Engineer: The target is the death domain-containing protein CRADD from octopus, possibly just one domain: MANKQQLRNSIKIKRCREDLVQGLDDVTIKNMVDHFLSQSFITSEEKNVIQAKETEQEKARKLLDVIHRKVESQDKQNKSKLFNGFVKCLREHNPSLATTVENADDSVPNDESVPNDELDIDNILERVKNIDLNEKMLNRILMRMGSGWESVASELGIESIKIDNVRQDNPYCTHNQKFEAFNSWRKKQAHGRGALKKLIKAIYYCSVNCNVNMNKILECIEDP

The starting nanobody is: QVQLQESGGGLVQAGGSLRLSCAASGRTHRIINSGWFRQAPGKEREFVAAVNRIREVTYNADSVKGRFTISRDNAKNTVSLQMNSLKPEDTAVYYCAATRSTDPGEEFYQYWGQGTQVTVSS

Predicted structure:
């Protein structure tokens, strides 16, 4: 039991990504990076790449990407030290956010009262492989996509700078953020064919760790 | 409710090849990562290779890179490990494992097979 709870710490960071991006400021990021460098969790090159970003949000996203990769590649002991250092630095500057991370849901995906239990993703992907993703269908899907849409965008290869730009350009409306990012991506796909399959695959992959209702997403694919 | 069954282990001479298979049964449609781990006598279990079914990517431990190839047959719901250029150091019990988590870390693997012995003689 204790080992399961410690090993779930990376899930907590993942689930708090949006809160962390909004809540990490330059001072906190600098202190974290200096601490991680002093503990050899990151290299000087990684520090420089993080601090070279133009905005606090870009720095936060890069820092979190680096942490995620280190947690995935580190042995069990380093995972615990990395997480404890992350929370310690966060608590010194933002105790409320640190508490949010510590209390985040760390359920392993086998806690599946969520809509994905009945889904055969292989069957779904086969069904949609030849369906074109048009603007109307995309808009309907995006209306059902809640928090965590940035993870879906990242899974599709939408660059972090693009995600930052749409958030800055549309500060009052999350749907406009989503639409600008995903529609730009859709237009780059060859004739829209295969784009729906890619989108559904990315949503499914991210739904394992996010609150996305796949059944409601799939309803949007029906012809009106 | 996933059950895993390894097969294909055995005795082989150094430089030889062996192919391990892992058949999955039960509620397998939710499996994201499947992989192989191994444990030699007196050592901790170590990662060998994994495949992410949804992203369609594979991972290999450095010690087996270029020699071992993991693959997945979605129709048969099996994961295989092709082991070439085998060395005595590869001698271990090989375990198939699977998880519904997108995180490929060993701590997230939920389902484990009973293991199959691979012995590489000099």
């Amino acid at each position: 039991m204790a080992n399961k709870q410690q090993l779930r710490n990376s899930i907590k960071i993942k689930r708090c990504r949006e809160d962390l991006v909004q809540g990490l400021d330059d001072v906190t990021i600098k202190n974290m990076v200096d601490h991680f460098l002093s503990q050899s969790f990151i290299t000087s090159e990684e520090k420089n790449v993080i601090q070279a970003k133009e905005t606090e949000q870009e720095k936060a996203r890069k820092l979190l990407d680096v942490i995620h990769r280190k947690v995935e590649s580190q042995d069990k002991q380093n995972k615990s030290k990395l997480f404890n250092g992350f929370v310690k630095c966060l608590r010194e500057h933002n105790p409320s956010l640190a508490t949010t991370v510590e209390n985040a849901d760390d359920s392993v995906p086998n806690d599946e009262s969520v809509p994905n239990d009945e889904l055969d993703i292989d069957n779904i992907l086969e069904r949609v492989k030849n369906i074109d993703l048009n603007e109307k269908m995309l808009n309907r899907i995006l209306m059902r996509m809640g928090s965590g849409w940035e993870s879906v965008a990242s899974e599709l290869g939408i660059e972090s700078i693009k995600i930052d730009n749409v958030r800055q350009d549309n500060p009052y409306c999350t749907h406009n953020q989503k639409f600008e990012a995903f529609n730009s991506w859709r237009k780059k796909q060859a004739h829209g064919r295969g784009a729906l399959k890619k989108l559904i695959k990315a949503i499914y992959y991210c739904s394992v760790n996010c609150n996305v209702n796949m059944n409601k997403i799939l309803e949007c694919i029906e012809d009106p | 409710q996933v059950q895993l069954q390894e097969s294909g282990g055995g005795l082989v001479q150094a430089g030889g090849s062996l192919r391990l298979s892992c058949a999955a049964s039960g509620r397998t449609h939710r499996i994201i990562n499947s992989g192989w781990f191994r444990q030699a006598p007196g050592k901790e279990r170590e990662f060998v290779a994994a495949v992410n079914r949804i992203r369609e990517v594979t991972y290999n431990a450095d010690s087996v890179k270029g020699r071992f190839t993991i693959s997945r047959d979605n129709a048969k719901n099996t994961v295989s490990l092709q082991m070439n250029s085998l060395k005595p150091e590869d001698t271990a019990v090989y375990y198939c494992a699977a998880t519904r988590s997108t995180d490929p870390g060993e701590e997230f693997y939920q389902y484990w097979g009973q293991g199959t012995q691979v012995t590489v003689s000099s």

How does it sit?

Analyst: All structures and outcomes here are computed, with binding judged from predicted interfaces rather than measured. Numbering is sequential along each chain, not an antibody scheme. The binder's CDR2 lies against target K201, Y204 and Y205, with salt bridges to D122, E155 and K201. CDR1 touches target D117, D120 and V208, while CDR3 reaches L7, I11, V108, Y205, V208 and N209.

Engineer: What does R55N do in CDR2?

Analyst: It is predicted to be strongly deleterious. Arginine pairs with target E155 and both packs and hydrogen-bonds with Y205. Asparagine, short and neutral, probably cannot reproduce that, and no reliable pose emerges.

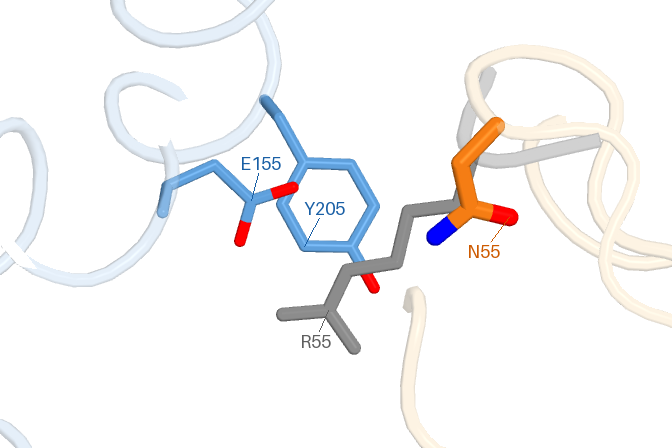
R55N laid onto the earlier pose near target E155 and Y205, with the old side chain gray, the new orange and target residues blue. Only one of the repeated predictions is pictured each time, with dashes for its possible hydrogen bonds; the description keeps to bonds found in a majority of the models.

Engineer: And R100Y in CDR3?

Analyst: It outperforms the start in silico and becomes the baseline. Arginine only grazes the target, whereas tyrosine rests against the target loop at P109, N110 and D111 and hydrogen-bonds to D111. Its ring probably offers a better packing surface. Binder Q1 and R27 also gain contacts with target D111, and binder F47 with target Q74.

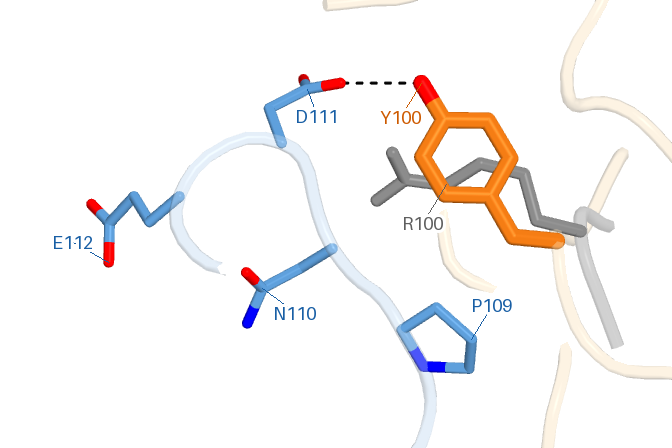
R100Y beside target P109, N110, D111 and E112.

Engineer: How does N52D fare on top of that?

Analyst: It is predicted to be beneficial, so the baseline is now R100Y/N52D. This CDR2 residue keeps its hydrogen bond to target Y205 and adds packing against it. A carboxylate may accept that bond more strongly than an amide.

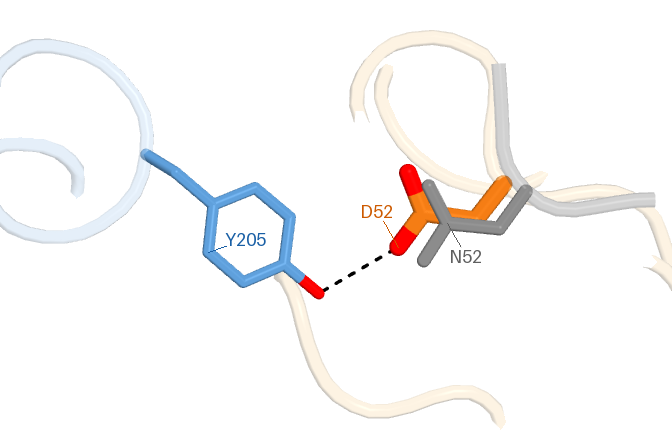
N52D beside target Y205.

Engineer: What about E107G in CDR3?

Analyst: It badly underperforms the baseline in silico. Glutamate lies against target L7 and R8, bonds to R8 through its backbone and forms a salt bridge with K79. Glycine merely brushes target E72, the pose shifts, and bonds to target N110 and D111 disappear. The glutamate may anchor CDR3.

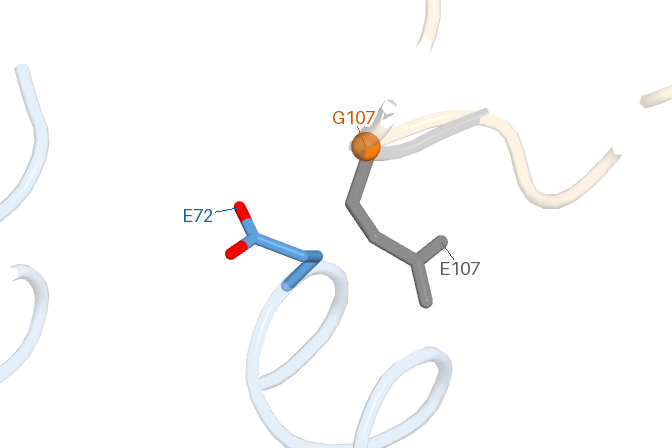
E107G near target E72, with the old binder laid onto the new pose.

Engineer: Back in CDR2, I54Y?

Analyst: The prediction is strongly deleterious. Isoleucine nestles among target I121, K201, Y204 and Y205, its backbone bonding to K201. The variant has no dependable placement, perhaps because tyrosine is too bulky for that space.

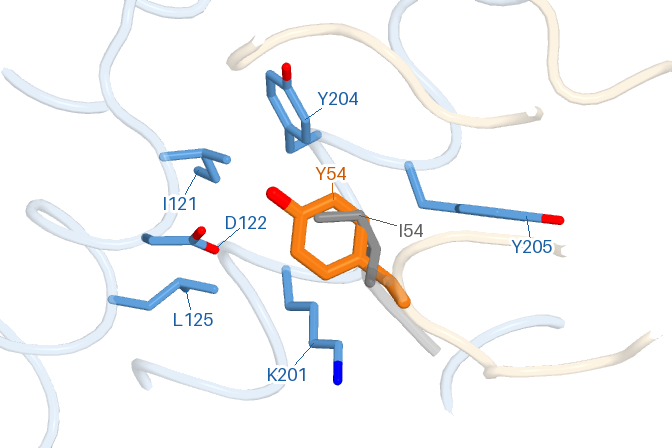
I54Y among target I121, K201, Y204 and Y205.

Engineer: What happens with S101F in CDR3?

Analyst: It falls far below the baseline in silico. Serine hardly reaches target P109, while phenylalanine contacts I11, V108 and P109. Yet despite further packing gains nearby, binder R27, R30 and T102 lose hydrogen bonds. Accommodating the ring may displace them.

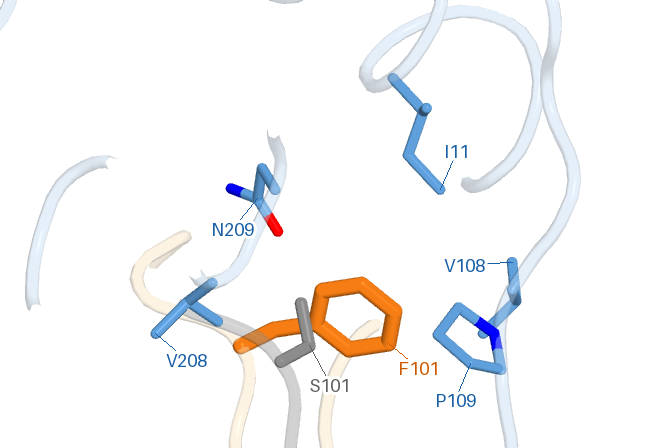
S101F with target I11, V108 and P109.

Engineer: And F108E, in the same loop?

Analyst: This change is predicted to be highly deleterious. Phenylalanine sits against target R8, I11 and V108. Glutamate only skims target R69, and the binder shifts, losing bonds to target N110 and D111. A charge probably suits this largely nonpolar patch poorly.

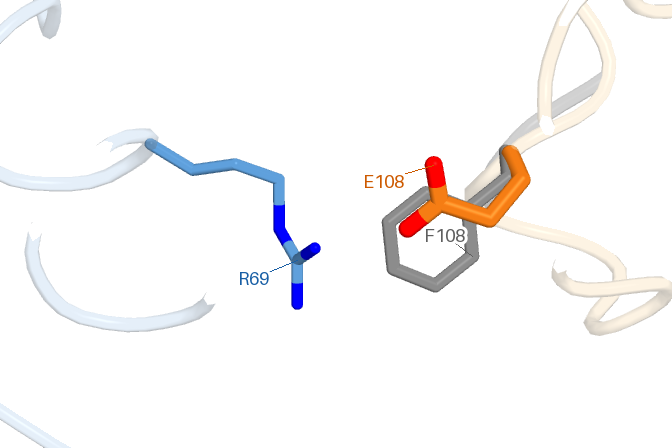
F108E near target R69, with the old binder laid onto the new pose.

Engineer: How about I32R in CDR1?

Analyst: It underperforms severely in silico. Isoleucine makes a hydrophobic contact with target V208, and with arginine no convincing pose appears. A long, charged side chain likely fits badly there.

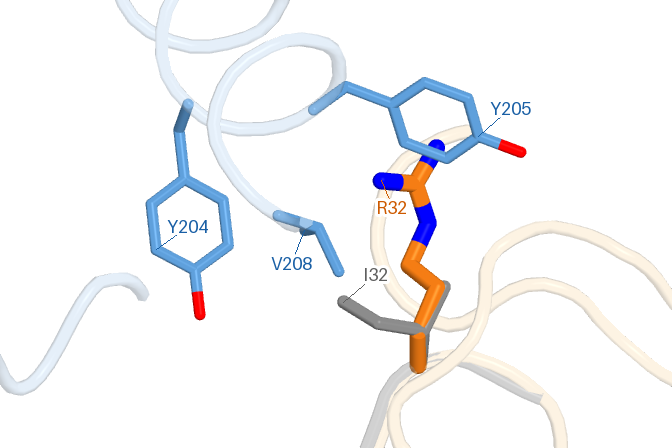
I32R laid onto the earlier pose near target Y204, Y205 and V208.

Engineer: What does D103G do?

Analyst: It is predicted to be strongly deleterious. This CDR3 aspartate touches target I11 and pairs with K14. Glycine holds no lasting contact, and binder Q1, R27 and Y100 lose contacts with the target loop, suggesting the effect spreads.

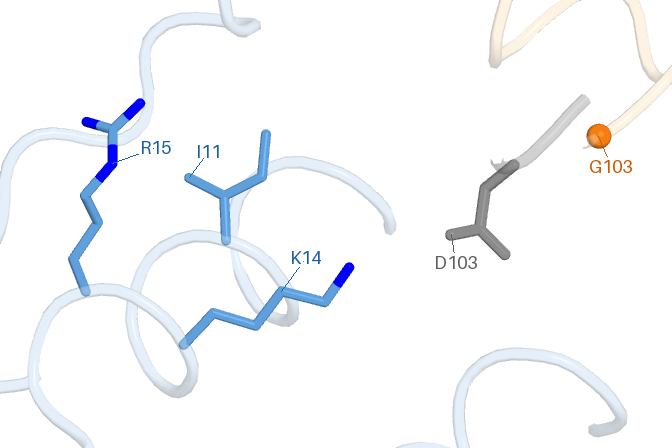
D103G with target I11, K14 and R15.

Engineer: And nearby, G105S?

Analyst: In silico, it underperforms by a wide margin. Glycine has no stable target contact, while serine packs and hydrogen-bonds with target K79. Elsewhere, binder R55 and T102 gain contacts as R27 and D103 lose some. These trades don't explain so large a drop.

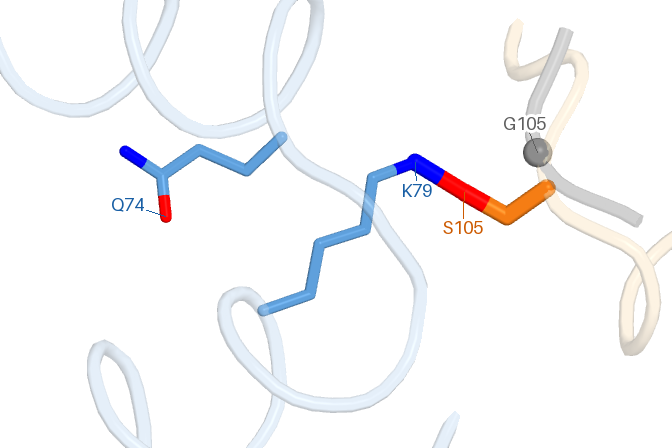
G105S beside target Q74 and K79.

Engineer: What about its neighbor, E106H?

Analyst: A large deleterious effect is predicted. Glutamate forms a salt bridge with target K76, whereas histidine finds no steady partner, and several contacts with target D111 go too. The negative charge seems to matter.

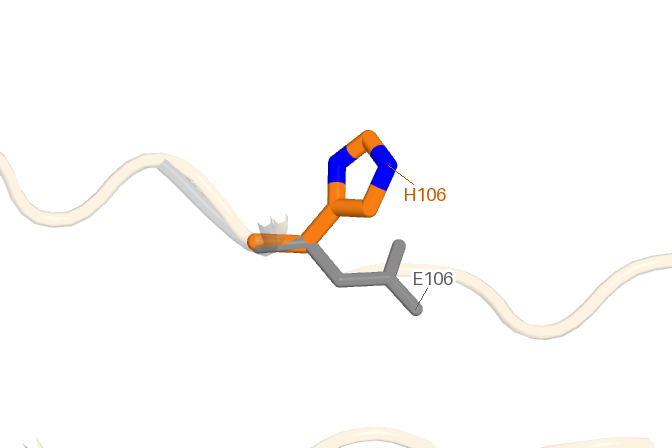
E106H, with the old binder laid onto the new pose and no target residue near enough to draw.

Engineer: How does E107A compare with the baseline?

Analyst: It greatly underperforms in silico. Alanine scarcely reaches target L7 and cannot pair with K79. Binder T102 gains a bond to target K14, but binder R30, D103 and F108 lose contacts. Glycine's flexibility alone is therefore unlikely to explain E107G.

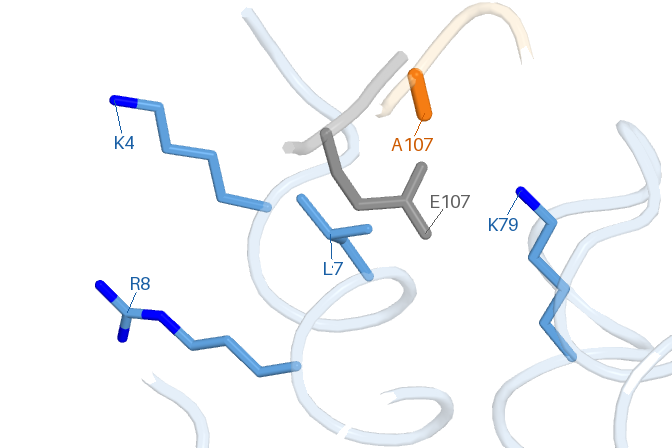
E107A with target K4, L7, R8 and K79.

Engineer: And R55Y?

Analyst: It is predicted to be severely deleterious. The baseline arginine bridges to target E155 and leans on Y205, and tyrosine yields no trustworthy pose. Both neutral replacements, small and large, point to a need for the positive charge.

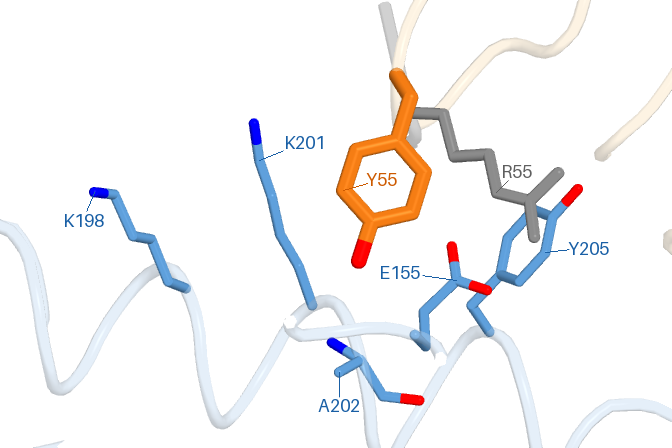
R55Y with target E155, K201 and Y205.

Engineer: What comes of Q110M in CDR3?

Analyst: It ranks far beneath the baseline in silico. Glutamine touches target V108 and hydrogen-bonds to the P109 backbone. Methionine lies against P109 and N110 but cannot donate that bond, which may be why the pose shifts. Binder Y100 trades target D111 for V114.

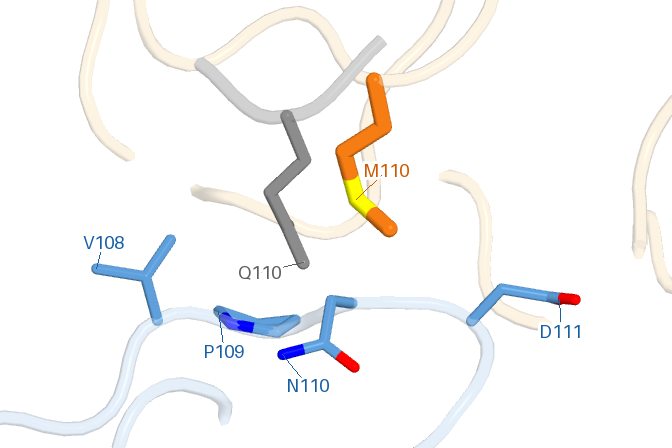
Q110M beside target V108, P109, N110 and D111.

Engineer: And E107R?

Analyst: The predicted effect is strongly deleterious. Arginine still touches target L7 and bonds to S10, but the K79 salt bridge goes, as does the one from binder E106 to target K76. Every replacement here removes the acid, suggesting that this basic patch needs it.

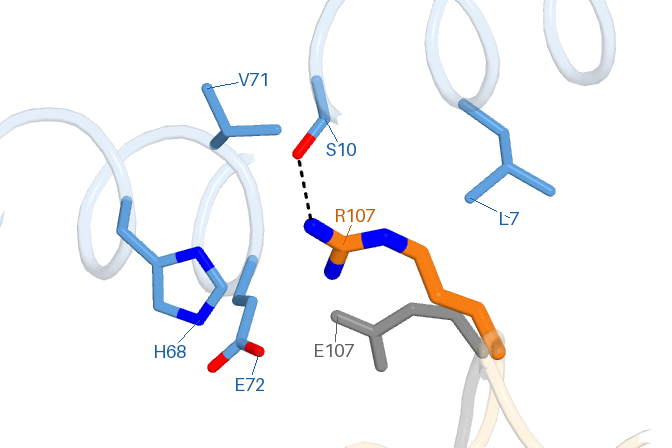
E107R near target L7, S10 and E72, with the old binder laid onto the new pose.

Engineer: Which design comes out best overall?

Analyst: R100Y/N52D, which far outperforms the start in silico, although its modelled interface is only moderately certain. Its sequence is: QVQLQESGGGLVQAGGSLRLSCAASGRTHRIINSGWFRQAPGKEREFVAAVDRIREVTYNADSVKGRFTISRDNAKNTVSLQMNSLKPEDTAVYYCAATYSTDPGEEFYQYWGQGTQVTVSS

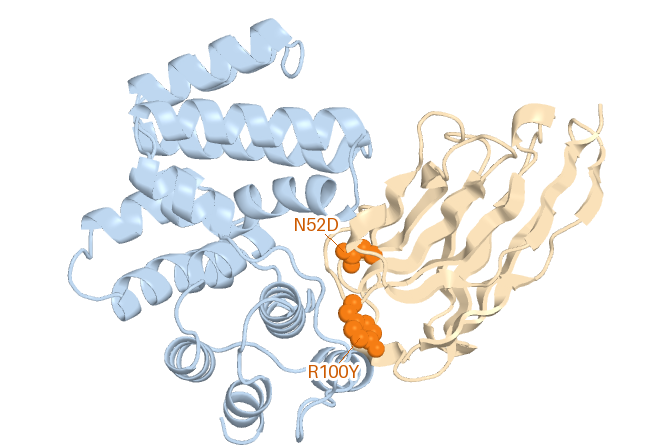
The whole final complex, with the target pale blue, the binder pale orange and the R100Y/N52D side chains as orange spheres.

Engineer: So what does this target want from a binder?

Analyst: The predictions favor tyrosine at binder position 100 against target P109 and D111, and aspartate at binder 52 against target Y205. They favor matched charges: binder R55 facing target E155, and acidic binder D103, E106 and E107 facing target K14, K76 and K79. Binder I32, I54 and F108 supply hydrophobic packing, and binder Q110 a hydrogen-bond donor. They disfavor removing those charges, putting charge at binder 32 or 108, and enlarging binder 54, 101 or 105, even where the larger side chain adds local contacts.